Designing a minibinder against Rpo11

The site on Rpo11, a DNA-directed RNA polymerase subunit from Candidatus Thermoplasmatota, poses a problem of mixed chemistry. Its largely helical surface sets leucines and aromatic rings among charged and polar side chains, so a partner has to cover greasy patches without stranding polar groups away from water.

The target sequence, possibly one domain of the protein, is: MTDMGFEVLERERYRIKLRVKNYDNTYLRPLYEELLNDEMVEFAKLYIDHPVLSDPILEVRVREGKPQNAIKRAARRLSNVFQKLLNQLETSLS

The starting minibinder, 63 residues long, is: MTEEEKREAEEFKKKIRAEKELTPEMKEMLIDLLDAGMTVSGVYAFVGGMAKPYYYIFVKQFN

All structures and effects described here come from computation, not from experiment. Mutations are always in the binder, and each variant is built on and compared with the best design so far. The starting design cannot be placed reliably on the target.

The first variant, p.Leu22Ile + p.Phe46Ile, changes a loop residue and a helix 3 residue, neither with known contacts. Predicted affinity falls. The binding mode stays uncertain, so no contact explains the loss.

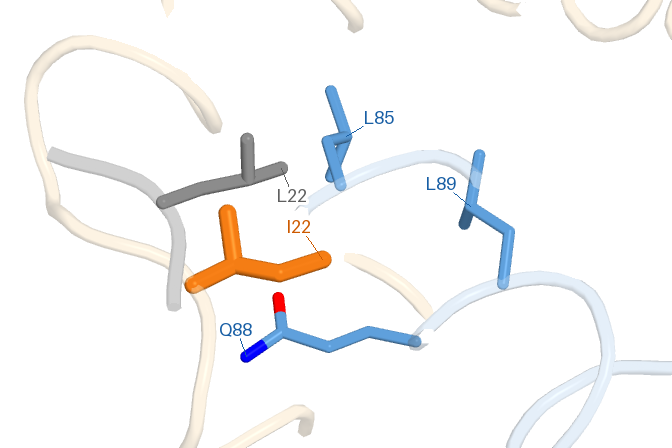
The p.Leu22Ile site, overlaid on the variant's pose, with the old side chain gray, the new one orange and target Leu85, Gln88 and Leu89 blue. Dashes in these pictures mark polar contacts in a single prediction; the text goes by what most predictions agree on, which may be fewer bonds.

In p.Phe46Thr + p.Met50Ser, two hydrophobic helix 3 residues with no established partners become small and polar. This is a poorer predicted binder. It too lacks a reliable placement, and lost nonpolar surface is only a possible cause.

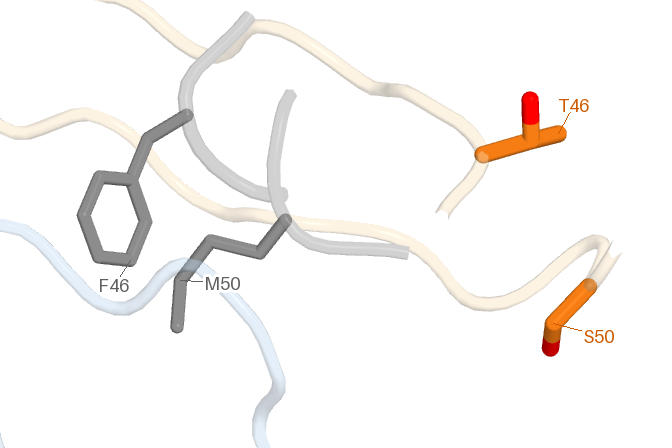
An overlay of p.Phe46Thr + p.Met50Ser, with no target residue near enough to draw.

The mutation p.Val47Glu puts a charge on helix 3 in place of a valine whose contacts are unresolved. Predicted affinity falls, and there is no dependable structure to say why.

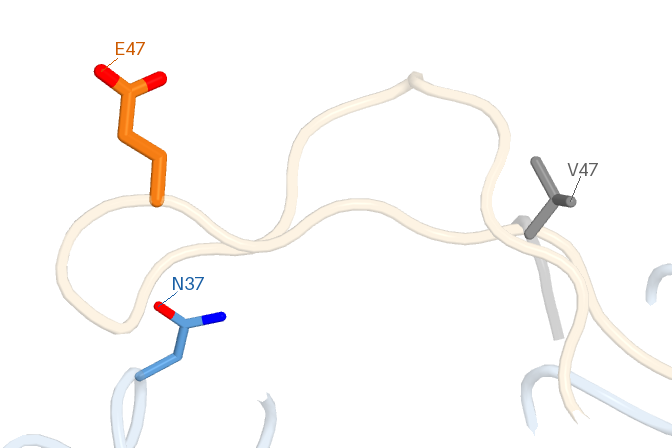
An overlay of p.Val47Glu near target Asn37.

With p.Glu19Gln, a loop glutamate that has no assigned partner loses its charge. Predicted affinity is about unchanged. The new amide hydrogen-bonds to target Ser92, apparently for little gain, and the starting design stays in place.

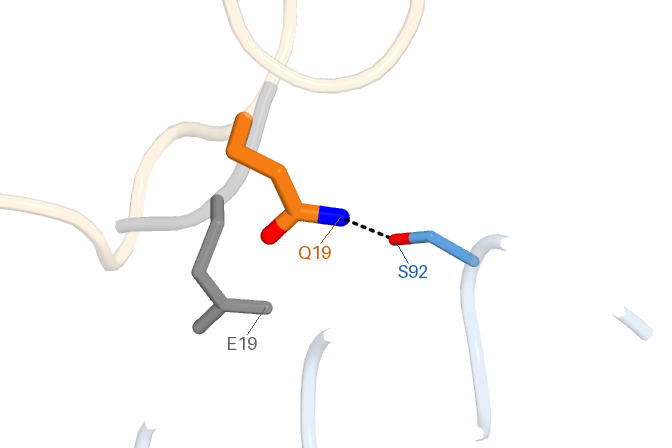
An overlay of p.Glu19Gln beside target Ser92.

Next, p.Leu22Ile is made alone, at a loop leucine with no defined contacts. The variant is a better predicted binder, and the mutation is kept. Ile22 rests against target Leu85, where its branched shape may fit better. This also suggests that losing binder Phe46 caused the earlier pair's decline.

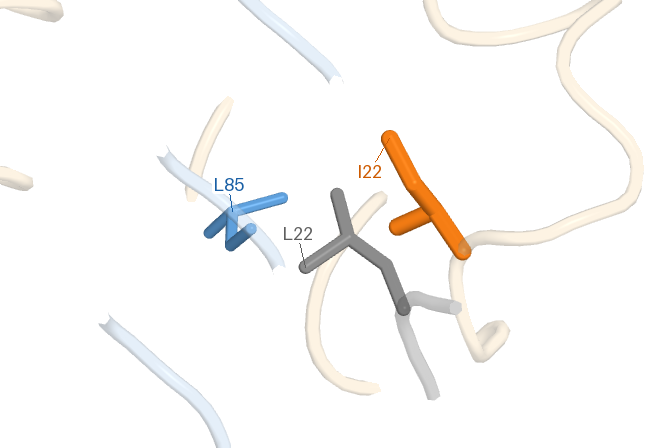
An overlay of p.Leu22Ile beside target Leu85.

The mutation p.Tyr44Gln replaces a helix 3 tyrosine that lies against target Leu89 and Glu90 and hydrogen-bonds to the backbone of that leucine. Predicted affinity falls sharply. The binder no longer has a well-defined position, which suggests that a flexible amide cannot stand in for the ring and its hydroxyl.

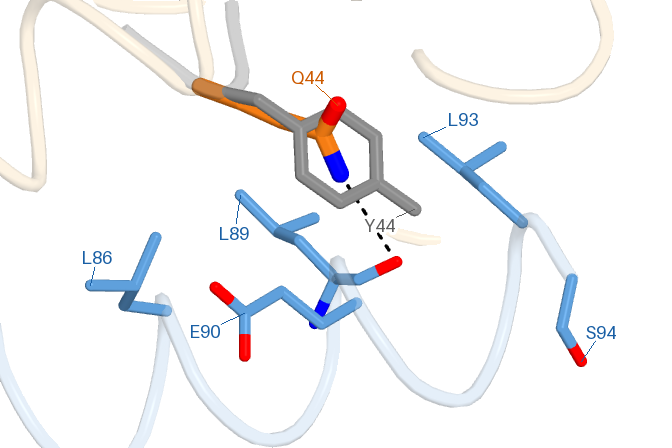
The p.Tyr44Gln site with target Leu86, Leu89, Glu90 and Leu93.

The pair p.Tyr44Asn + p.Tyr54Phe alters the same tyrosine and another farther along helix 3. Binder Tyr54 touches target Tyr27, Ala75, Leu78 and Phe82 and hydrogen-bonds to the Tyr27 backbone. The result is a much poorer predicted binder, with no trustworthy placement. Both hydroxyls vanish together, so the cost at position 54 is unknown.

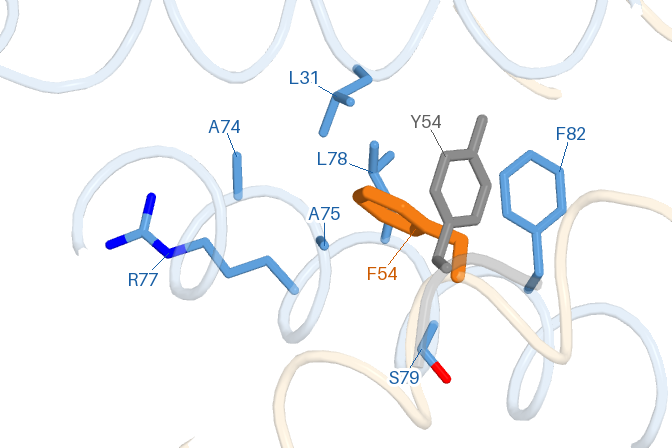
The p.Tyr54Phe site, laid onto the earlier pose, with target Ala75, Leu78, Ser79 and Phe82.

In p.Phe46Tyr + p.Pro53Met, both on helix 3, the old phenylalanine contacts target Thr26 and the proline only grazes target Met4. Predicted affinity rises greatly, and both mutations are carried forward. Met53 reaches target Met1 and Tyr27, while Tyr46 hardly meets Thr26 and binder Val47 loses target Leu89. The contacts point to position 53, where replacing proline may both extend the reach and regularize the helix, but neither mutation is tested alone.

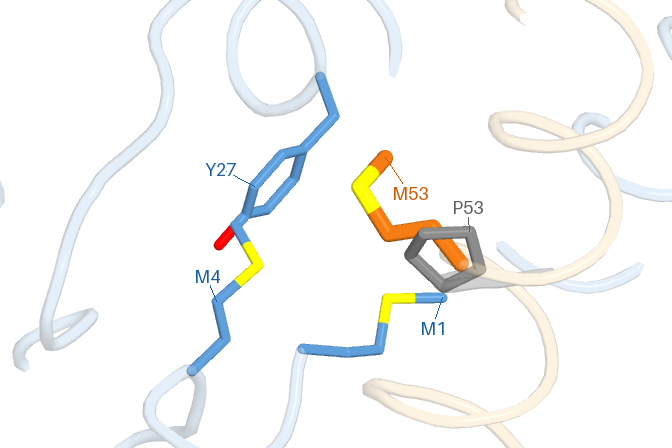
The p.Pro53Met site with target Met1, Met4 and Tyr27.

The variant p.Tyr44Gln + p.Met50Asp changes the tyrosine on target Leu89 and Glu90, along with a methionine lying against target Tyr27 and Phe82. Predicted affinity falls steeply, and the binding mode becomes uncertain. A carboxylate between aromatic rings is plausibly costly, although the tyrosine mutation could explain the loss by itself.

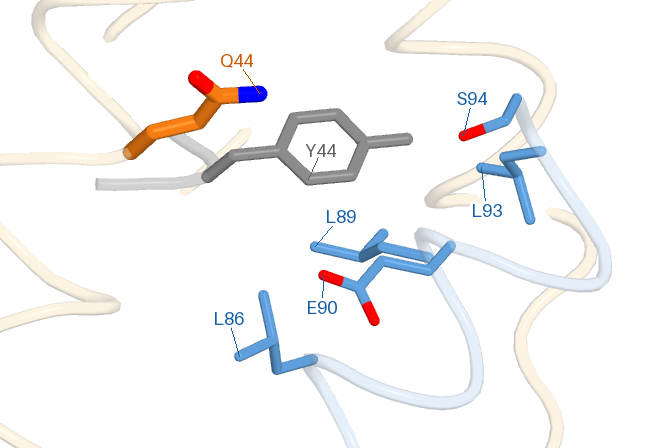
The p.Tyr44Gln site, laid onto the earlier pose, with target Leu89, Glu90 and Leu93.

In the loop after helix 3, p.Gln61Leu replaces a glutamine that touches target Phe6. This is a better predicted binder and becomes the best design so far. Leu61 keeps that contact and adds target Ile71 and Lys72, probably because a nonpolar side chain suits this patch better than an amide. Its neighbours shift too: binder Ile57 gains target Phe6 and Ala75, while binder Phe58 trades target Phe6, Leu31 and Ile71 for Lys72.

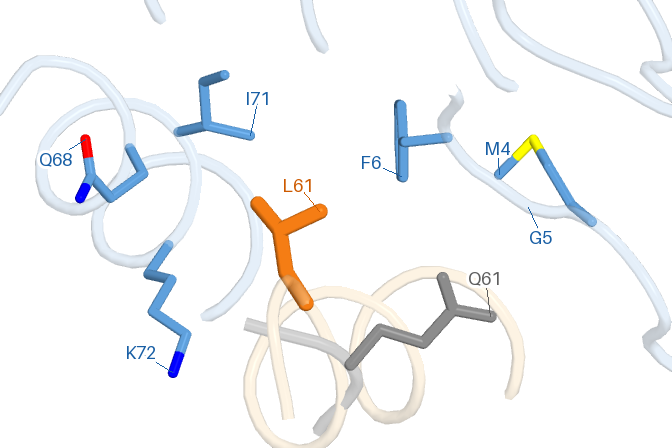
The p.Gln61Leu site with target Phe6, Gln68, Ile71 and Lys72.

Two rings are replaced in p.Phe12Val + p.Phe58Ser: one on helix 1 against target Leu93, the other on helix 3 across target Lys72, Ala75 and Arg76. The variant is a far poorer predicted binder. Val12 meets target Leu89 instead, its neighbours also leave Leu93, and Ser58 misses Lys72. The smaller residues probably cover too little surface, though the blame cannot be divided.

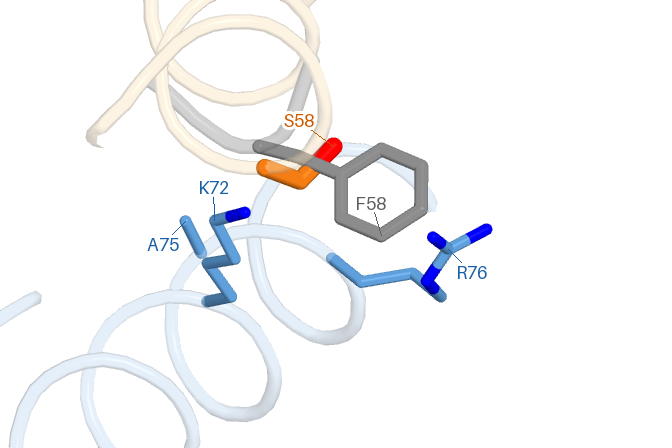
The p.Phe58Ser site with target Lys72, Ala75 and Arg76.

The pair p.Glu19Asp + p.Met53Glu shortens a loop residue touching target Leu93 and puts a charge where methionine meets target Thr2, Met4 and Tyr27. Predicted affinity holds about level, and the pair is not adopted. Asp19 retains its contact. Glu53 loses Met4 but stays against Tyr27 and hydrogen-bonds to the side chain and backbone of Thr2, while the binder's Phe58 backbone bonds to target Lys72. New polar bonds may offset the lost packing.

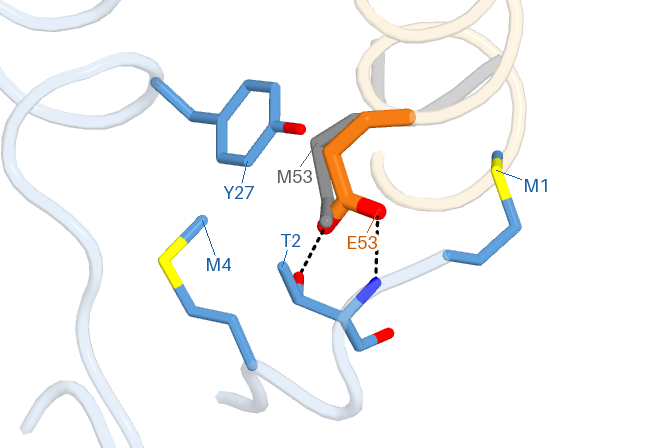
The p.Met53Glu site with target Met1, Thr2, Met4 and Tyr27.

In p.Met26Phe + p.Ala51Asn, the helix 2 methionine starts against target Leu85. The helix 3 alanine sits on target Phe82 and Gln83, its backbone hydrogen-bonded to target Ser79. There is a large fall in predicted affinity. Phe26 shifts to target Val81 and Phe82, Asn51 adds hydrogen bonds to Ser79 and Gln83, and binder Ile16 loses target Leu93. Either larger residue may push the helices out of their fit despite the added bonds.

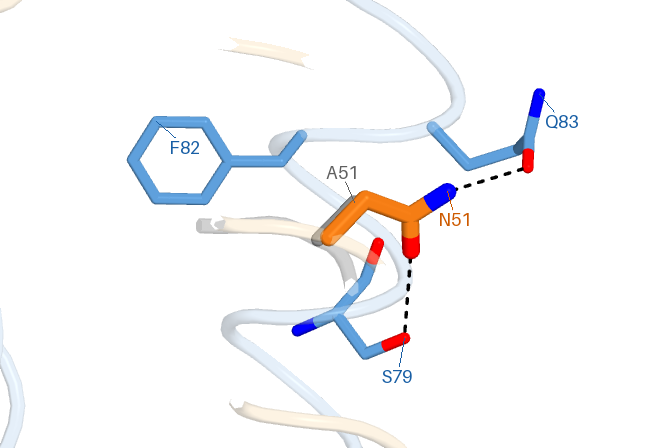
The p.Ala51Asn site with target Ser79, Phe82 and Gln83.

The variant p.Ile16Phe + p.Tyr44Asp changes a helix 1 isoleucine on target Leu93 and the tyrosine on target Leu89 and Glu90. It is a much poorer predicted binder. Asp44 touches Leu93 but lacks the backbone bond and lies close to Glu90, where the like charges probably repel. Phe16 moves to target Leu85 and nearby contacts rearrange, so both mutations may contribute.

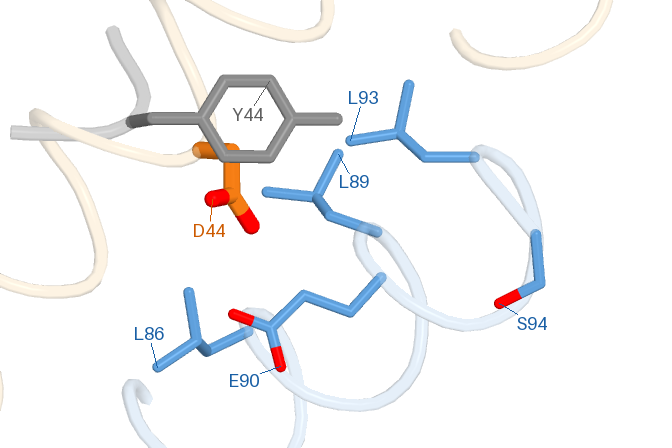
The p.Tyr44Asp site with target Leu89, Glu90 and Leu93.

The single mutation p.Tyr44Gln now returns on the current design, where the tyrosine still contacts target Leu89 and Glu90. Predicted affinity falls a long way. This time the complex can be read: Gln44 touches target Leu86 and Leu89 without the backbone hydrogen bond. Binder Ile16 and Glu19 leave target Leu93, and binder Glu21 loses its backbone bond to target Gln88, suggesting that the tyrosine steadies this whole end of the interface.

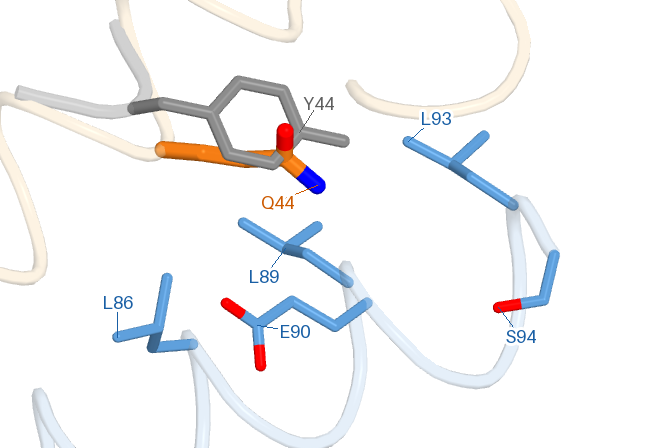
The p.Tyr44Gln site among target Leu86, Leu89, Glu90 and Ser94.

With p.Phe12Ile + p.Ile16Ala, two helix 1 residues that rest on target Leu93 become smaller. A far poorer predicted binder results. Ile12 still reaches the leucine but Ala16 only brushes it, so these positions seem to need bulk as well as hydrophobicity.

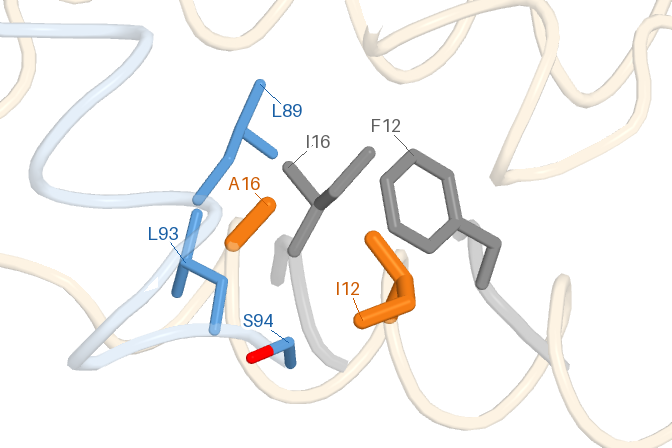
The p.Phe12Ile + p.Ile16Ala sites with target Leu89, Leu93 and Ser94.

The pair p.Glu19Met + p.Leu30Ala replaces the loop glutamate on target Leu93 and a helix 2 leucine that spans target Leu85 and Leu89. Predicted affinity falls. Met19 finds target Gln88 and Leu89, but Ala30 makes no lasting contact and several others shift. The gap left by the leucine is a likely cause, though it is not isolated.

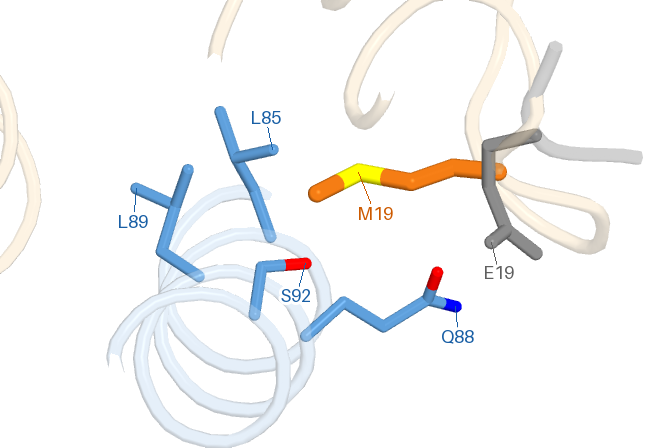
An overlay of p.Glu19Met with target Leu85, Gln88, Leu89 and Ser92.

The mutation p.Ala51Pro alters the alanine beside target Ser79, Phe82 and Gln83. Predicted affinity falls heavily. Proline keeps the same contacts, so these do not explain the result. It may distort helix 3, since binder Val47 loses target Phe82 and binder Leu61 loses target Lys72. Like asparagine, it may also be too large here.

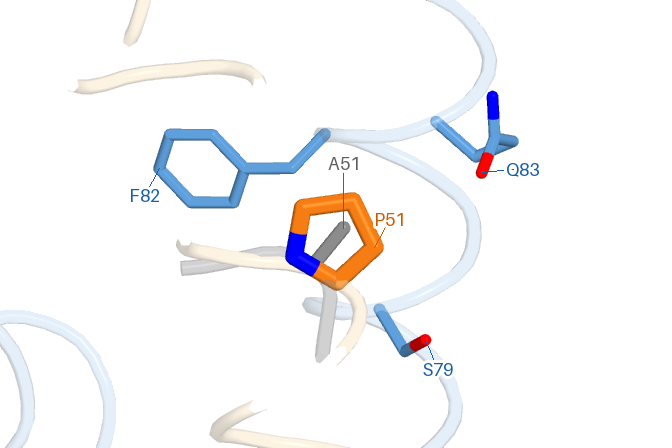
The p.Ala51Pro site with target Ser79, Phe82 and Gln83.

In p.Tyr44Trp + p.Phe58Met, the outgoing tyrosine contacts target Leu89 and Glu90, and the phenylalanine covers target Lys72, Ala75 and Arg76. The variant is a much poorer predicted binder. Trp44 adds target Leu86 and Ser94 but makes no backbone bond, Met58 loses Lys72, and binder Ile16 and Glu19 leave target Leu93. A larger ring apparently cannot make up for these combined losses.

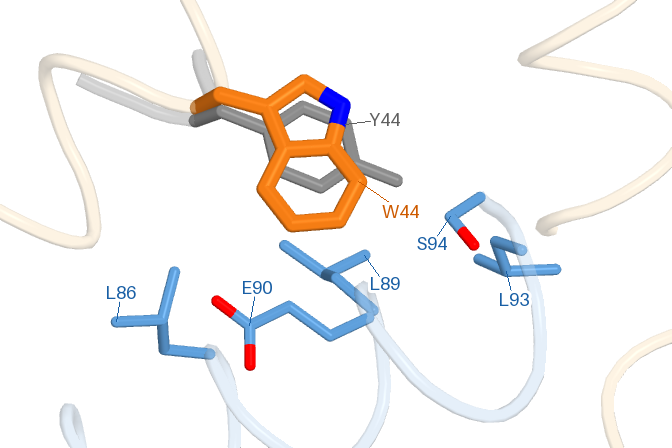
The p.Tyr44Trp site with target Leu86, Leu89, Glu90 and Ser94.

The best design overall carries p.Leu22Ile + p.Phe46Tyr + p.Pro53Met + p.Gln61Leu. It is a far better predicted binder than the start, with a confidently modelled interface.

Its sequence is: MTEEEKREAEEFKKKIRAEKEITPEMKEMLIDLLDAGMTVSGVYAYVGGMAKMYYYIFVKLFN

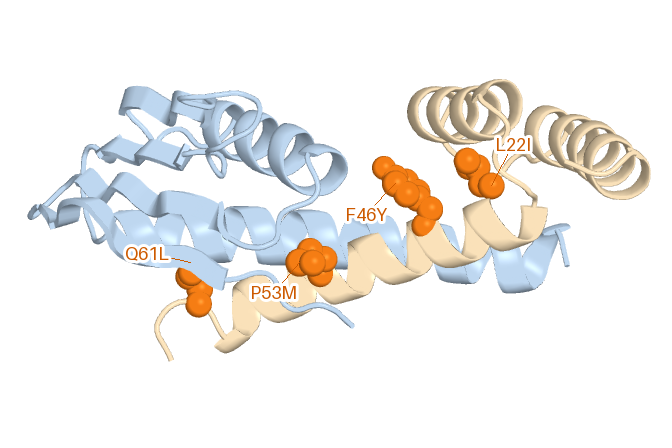
The final complex, with the target pale blue, the binder pale orange and the side chains that differ from the start as orange spheres.

The predictions favor a long hydrophobic face on binder helix 3, secured by tyrosines that hydrogen-bond to the target backbone: Tyr44 to target Leu89, and Tyr54 to target Tyr27. The evidence is strongest for Tyr44, since every variant replacing it is a much poorer predicted binder. Between them, binder Val47, Met50 and a small Ala51 surround target Phe82. Position 53 appears to suit a long side chain that reaches target Tyr27, and may accept a charge.

At one end, the predictions favor nonpolar Leu61 against target Phe6 and Ile71, with binder Ile57, Phe58 and Phe62 covering the adjacent surface. At the other, they favor bulky binder Phe12 and Ile16 on target Leu93, and binder Ile22, Met26 and Leu30 around target Leu85. They weigh against shrinking the hydrophobic side chains tested, giving up the ring at position 46, placing acids at 44, 47 or 50, and putting proline or a larger residue at 51, although several of these lessons rest on paired mutations.